The target, a DUF427 domain-containing protein from Pseudomonadota, poses a problem of mixed chemistry. Its site scatters aromatic rings and prolines among small polar and charged groups, so a binder has to cover nonpolar surface without leaving buried polar atoms unpaired. The binder here is a 72-residue minibinder. All structures and binding effects below are computed, and none is measured.

Target sequence: MQPKTDRVIRILPHPARLRVCWRGHVIADTTGALILHEGSYPAVHYIPRADIDMTMLKKTATVTSCPFKGEAVYFSLHSDDATAPDVAWSYEKPFPNVGQISGHLAFDAKVVEFIENNTP

Starting binder sequence: GPPPPPPPGSFNIKNVTRDKFVEFLENALDPASVAVFEFLLELRDRGGIPRKYRRLFRRYLRRFRRLLRRRQ

The two are predicted to dock like this:
Amino acid sequence: MQPKTDRVIRILPHPARLRVCWRGHVIADTTGALILHEGSYPAVHYIPRADIDMTMLKKTATVTSCPFKGEAVYFSLHSDDATAPDVAWSYEKPFPNVGQISGHLAFDAKVVEFIENNTP
Amino acid sequence: GPPPPPPPGSFNIKNVTRDKFVEFLENALDPASVAVFEFLLELRDRGGIPRKYRRLFRRYLRRFRRLLRRRQ
């Protein structure tokens, strides 16, 4: 047990169906999303790549690094008349303690709309 | 336009401040964080260590090698 910082990362399954929408397009539709909690930061949805319409995404040259999660690569959303630059990211080789987010993308909540469908 | 905000706790390594880069290096010295050290070596091999921090990185690399020798 070696806590080095107060940045505790917890990953939990999202309990409901989740859709990601942008400019009238459904970008993702999943029942397998994860919620990543990290310290005092807002929680982040991580969505399985298989549940994302990847034809609307283009990988960019943008890369960032996190000492606790690894290296993130970025994607832009594209439609016929609009682009949302670097709106999504993925840790393709996450450090082992967050290995669960491998194969998942996250989206900037300021740009896309998350729609949670709860069935009674 | 301005670069997108990084995910929480992340930064563009090309524009990293010295304090944030030191945070990476200190994490790499933690024996439980072998993956962080391996990431930094891979970053060095592809030319990703900023030139202004190369001497700093080499100092930490020497410290890491000393720690590995002592853990036998």

Each mutant makes one replacement in the template, the best binder so far. The first template is the starting sequence, which has no reliably predicted position on the target.

## Mutant 1: P6→Y

With P6→Y, the modelled interaction gets stronger. The binder now takes a defined position, with this loop tyrosine lying against target T64 and Y74. The larger ring plausibly supplies an anchor that proline cannot. This mutant becomes the template.

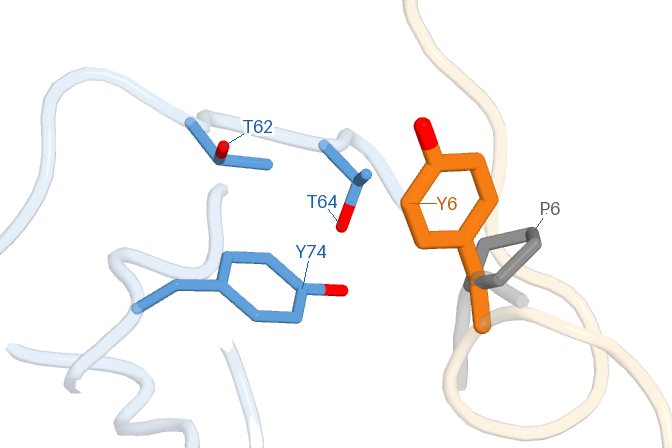
P6→Y near target T62, T64 and Y74, with the old side chain gray, the new one orange and target residues blue. These views use one predicted model apiece and draw its polar contacts as dashes; the text follows the consensus of the predictions, so the two can differ.

## Mutant 2: S10→W

S10→W brings a large predicted loss. The binder's loop serine hydrogen-bonds to target Y91, whereas the tryptophan mutant cannot be placed reliably. Losing the hydroxyl, adding a bulky ring, or both could be responsible.

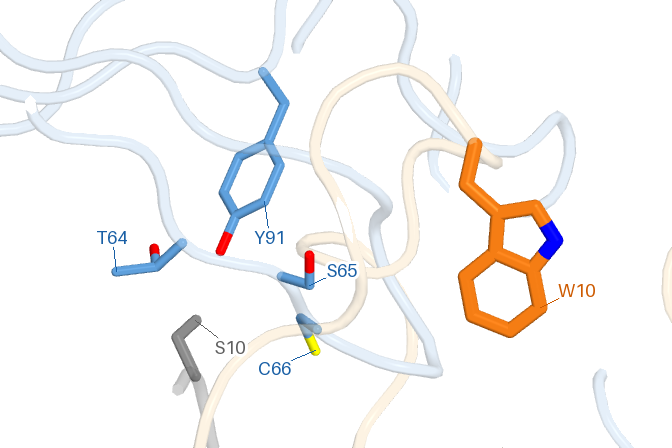
S10→W laid onto the template's pose, with target T64, S65, C66 and Y91.

## Mutant 3: P7→F

Predicted affinity falls sharply with P7→F. In the template, this loop proline rests on target Y74 and W89; with phenylalanine, the binding geometry is uncertain. Proline's compact ring and restricted backbone may suit this aromatic patch better than another aromatic does.

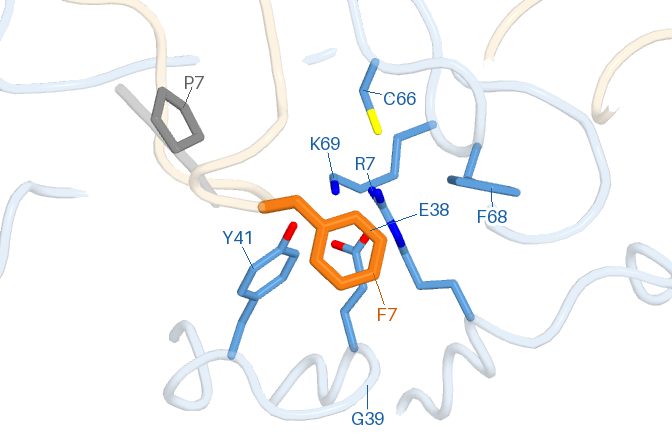
P7→F overlaid on the template's pose, near target E38, Y41, F68 and K69.

## Mutant 4: I13→V

I13→V makes the modelled interaction much weaker. The binder's loop isoleucine only grazes target S65, yet removing one carbon leaves no dependable complex. So light a contact does not explain so large an effect.

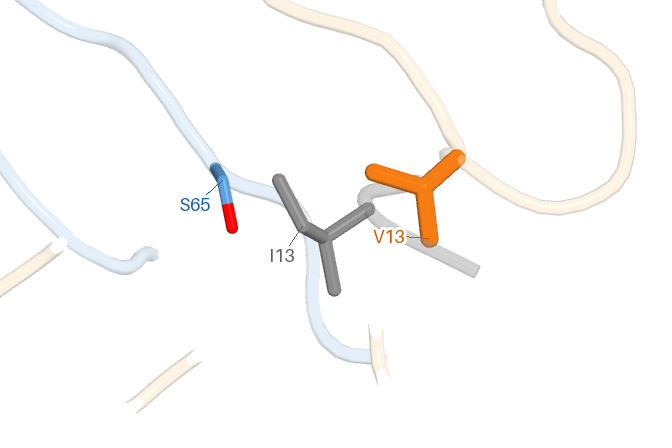
I13→V beside target S65.

## Mutant 5: S10→L

For S10→L, the predicted loss is large. Leucine cannot make serine's hydrogen bond to target Y91, and the binder's placement becomes unclear. Together with the tryptophan result, this suggests that the loop needs a small polar side chain here.

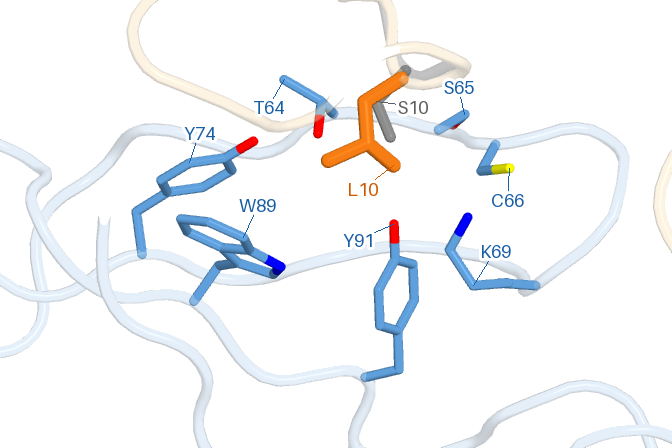
S10→L among target S65, Y74, W89 and Y91.

## Mutant 6: K20→Q

K20→Q leaves predicted affinity about level. The lysine, in the binder's first helix, sits near the likewise positive R7 of the target, while glutamine makes no lasting contact. Any repulsion relieved appears to be minor, and the template keeps K20.

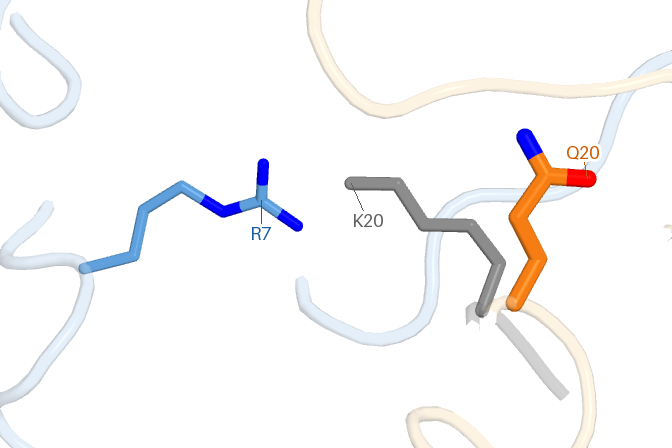
K20→Q beside target R7.

## Mutant 7: D30→W

The modelled interaction weakens with D30→W. The binder's loop aspartate hydrogen-bonds to the backbone of target K4, and the mutant has no well-defined docking. A carboxylate is a good hydrogen-bond acceptor, a role that tryptophan presumably cannot fill.

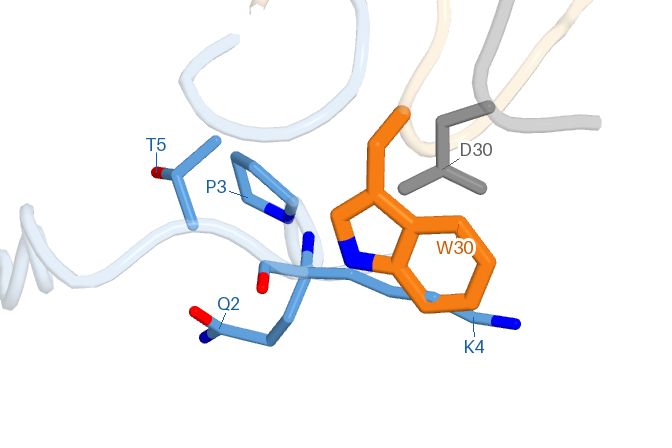
D30→W laid onto the template's pose, alongside target Q2, P3, K4 and T5.

## Mutant 8: P8→I

P8→I lowers predicted affinity. This loop proline leans on target Y41, and with isoleucine no trustworthy arrangement emerges. The branched side chain may be too bulky for the space beside the tyrosine.

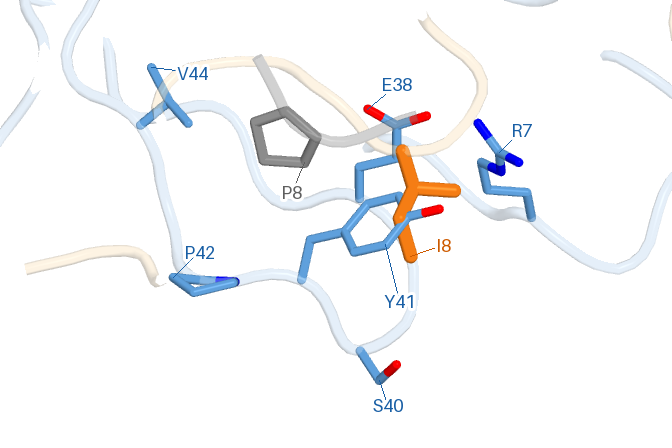
P8→I overlaid on the template's pose, near target E38, Y41 and P42.

## Mutant 9: D30→E

D30→E gives a steep predicted loss. Glutamate keeps the charge of the aspartate that bonds to the target's K4 backbone, but the complex is no longer well defined. Charge alone seems insufficient, and the shorter reach of aspartate probably matters.

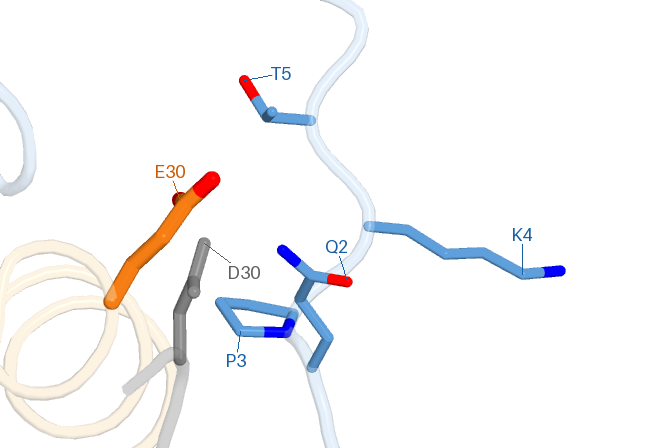
D30→E with target Q2, P3, K4 and T5.

## Mutant 10: V36→I

Predicted affinity drops with V36→I. Valine, in the binder's second helix, sits against target F95, while the isoleucine mutant has no secure placement. Both are nonpolar, so the likely issue is a fit too close for an extra carbon.

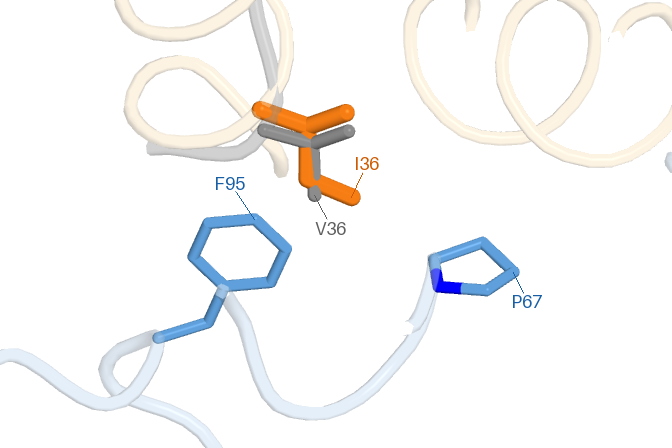
V36→I near target P67 and F95.

## Mutant 11: A35→M

A35→M comes out as a predicted loss. Also in the second helix, the alanine methyl meets target P96; with methionine, the binder's position is in doubt. A long side chain might hold the helix away from the target loop.

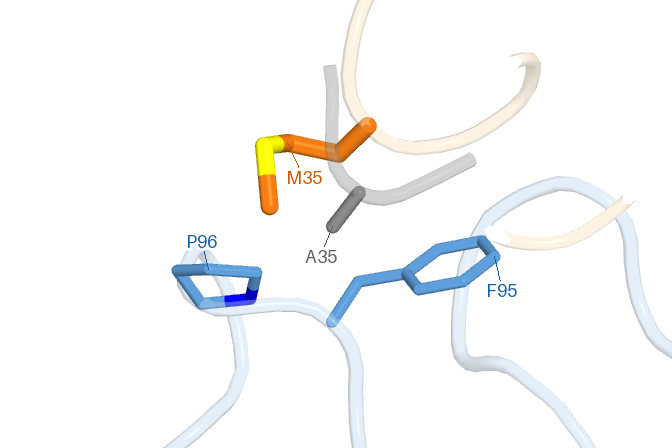
A35→M near target F95 and P96.

## Mutant 12: F24→H

After F24→H, the modelled interaction is far weaker. The phenylalanine extends from the binder's first helix over target S65, C66 and P67, and histidine yields no convincing complex. Its smaller, more polar ring is probably a poor cover for this stretch. The template still carries only P6→Y.

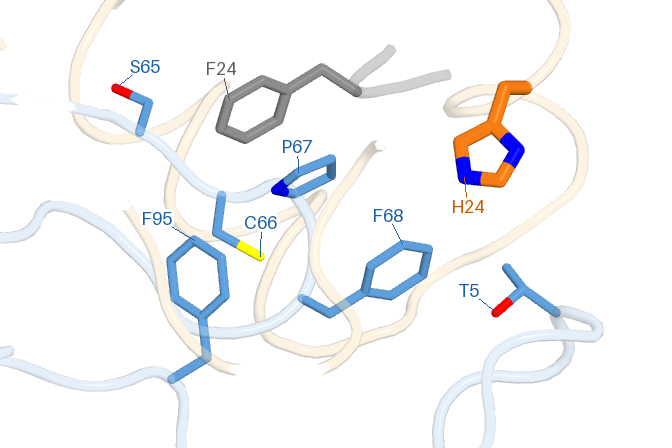
F24→H laid onto the template's pose, with target S65, C66, P67 and F68.

## Mutant 13: F11→I

F11→I produces a large predicted gain. Both loop residues make a backbone-to-backbone hydrogen bond with target S65, but isoleucine gives up the ring's contact with target P67.

The surrounding contacts rearrange. Binder I13 settles against target S65, and binder P31 against target F68. Binder N27 trades a hydrogen bond to the target's P67 backbone for packing on that residue, and binder E23 loses its salt bridge to target R7. The smaller side chain may let its neighbours seat more closely, outweighing the lost polar contacts. This mutant is the new template.

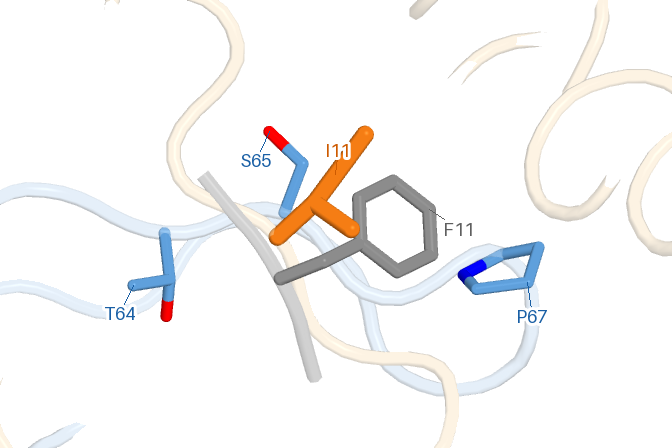
F11→I beside target T64, S65 and P67.

## Mutant 14: P8→A

The modelled interaction is essentially unchanged by P8→A. Alanine touches target Y41 as proline does, although binder P31 loses contact with target F68. Given the isoleucine result on the earlier template, compactness may count for more here than the proline ring itself. The template retains P8.

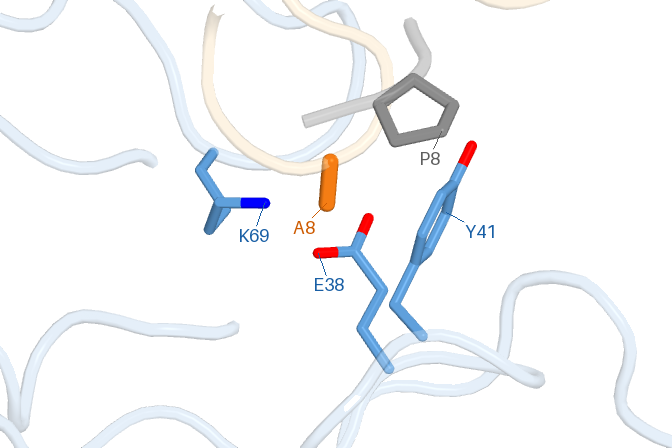
P8→A with target E38, Y41 and K69.

## Mutant 15: R46→M

R46→M sends predicted affinity far down. Arginine, in the binder's second helix, forms a salt bridge with target E71, whereas methionine finds no consistent partner. A new contact between binder F39 and target G70 apparently cannot make up for the missing charge pair.

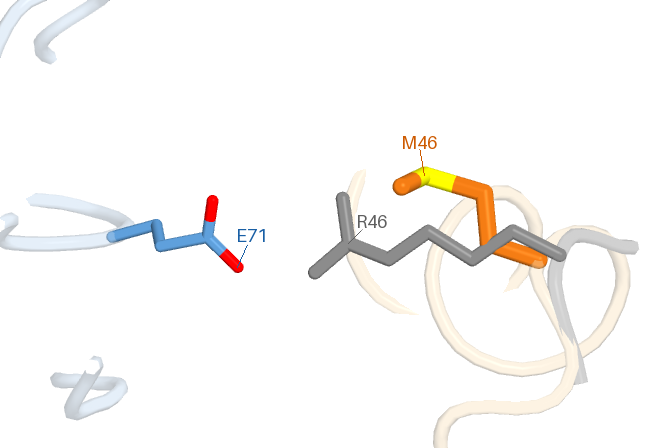
R46→M beside target E71.

## Mutant 16: I13→S

A large predicted loss follows I13→S. Isoleucine rests on target S65 in this template, and serine keeps no stable contact. Binder P31 also leaves target F68, while binder F39 picks up target G70. Since valine also fares badly, the position seems to need isoleucine's full nonpolar reach.

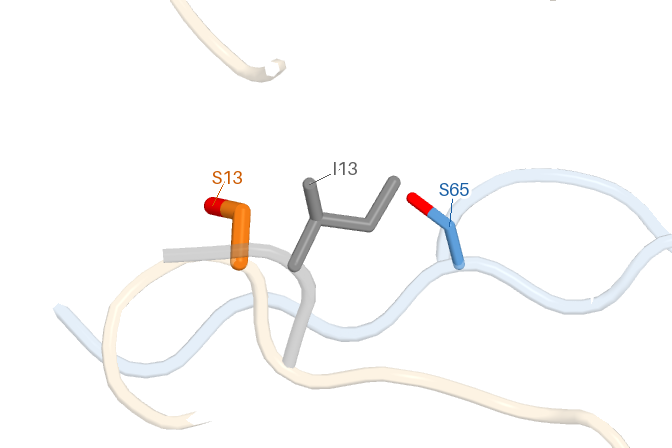
I13→S beside target S65.

## Mutant 17: G9→H

Predicted affinity rises with G9→H. The loop glycine merely brushes target S65, C66 and P67. Histidine hydrogen-bonds to the backbone of target D6 and nestles against target Y41 and F68, so a ring with polar nitrogens plausibly serves both kinds of partner.

Elsewhere, binder P8 gains contact with target E38, and binder D30 adds a salt bridge to target K4 and a backbone hydrogen bond to target R7. Binder P31 parts from target F68. The replacement is carried into the template.

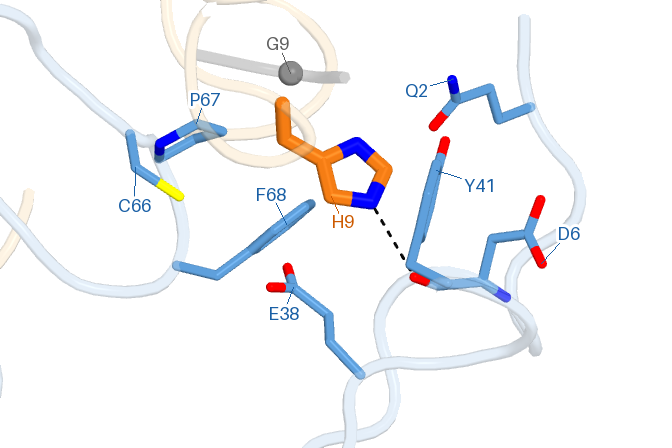
G9→H among target D6, E38, Y41, P67 and F68.

## Mutant 18: P7→F

On the updated template, P7→F weakens the modelled interaction. Proline lies on target W89, but phenylalanine has no persistent contact, and binder P5 takes over at that tryptophan. Binder Y6 loses target T64, binder H9 its hydrogen bond to target D6, and binder D30 its salt bridge to target K4. Predicted losses on two templates suggest that P7 keeps the loop aligned, and it stays.

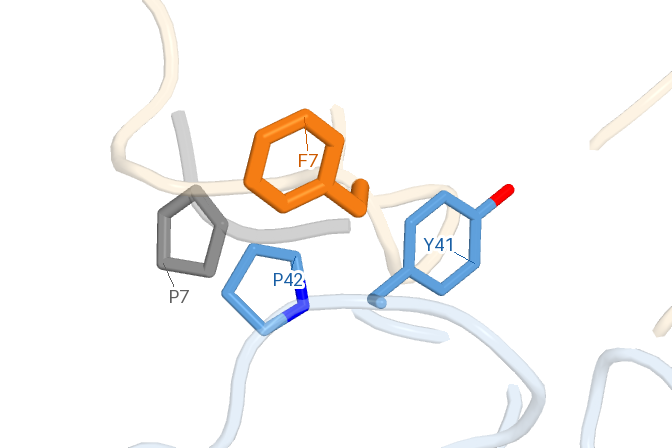
P7→F near target Y41 and P42, with the template laid onto the mutant's pose.

## The final design

The best design overall is mutant 17, which combines P6→Y, G9→H and F11→I. Its predicted affinity is far above that of the start, and its interface is modelled with confidence.

Final sequence: GPPPPYPPHSINIKNVTRDKFVEFLENALDPASVAVFEFLLELRDRGGIPRKYRRLFRRYLRRFRRLLRRRQ

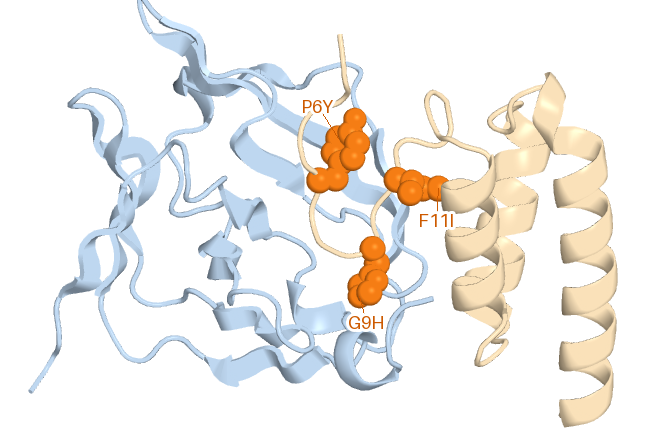
The whole final complex, with the target pale blue, the binder pale orange and side chains that differ from the start as orange spheres.

## What the target wants

The predictions favor a closely fitted binder loop from positions 6 to 13. It carries tyrosine at 6 for target T64 and Y74, proline at 7 for target W89, and a compact residue at 8 for target Y41. Histidine at 9 joins aromatic packing to a hydrogen bond, and small, polar serine is preferred at 10. Isoleucines at 11 and 13 both meet target S65, the first through its backbone and the second by packing.

Beyond that loop, the predictions favor phenylalanine at binder position 24 over target S65 to P67, and small nonpolar residues at 35 and 36 against target P96 and F95. Binder D30 and R46 supply opposite charges for target K4 and E71. Binder N27 and F39 also line the interface, though neither is varied here.

The replacements to avoid, by these predictions, add bulk at binder positions 7, 8, 10, 35 or 36, shorten I13, lengthen D30, make F24 more polar or remove the charge of R46. At positions 13, 30 and 36, a difference of one carbon is enough for a predicted loss.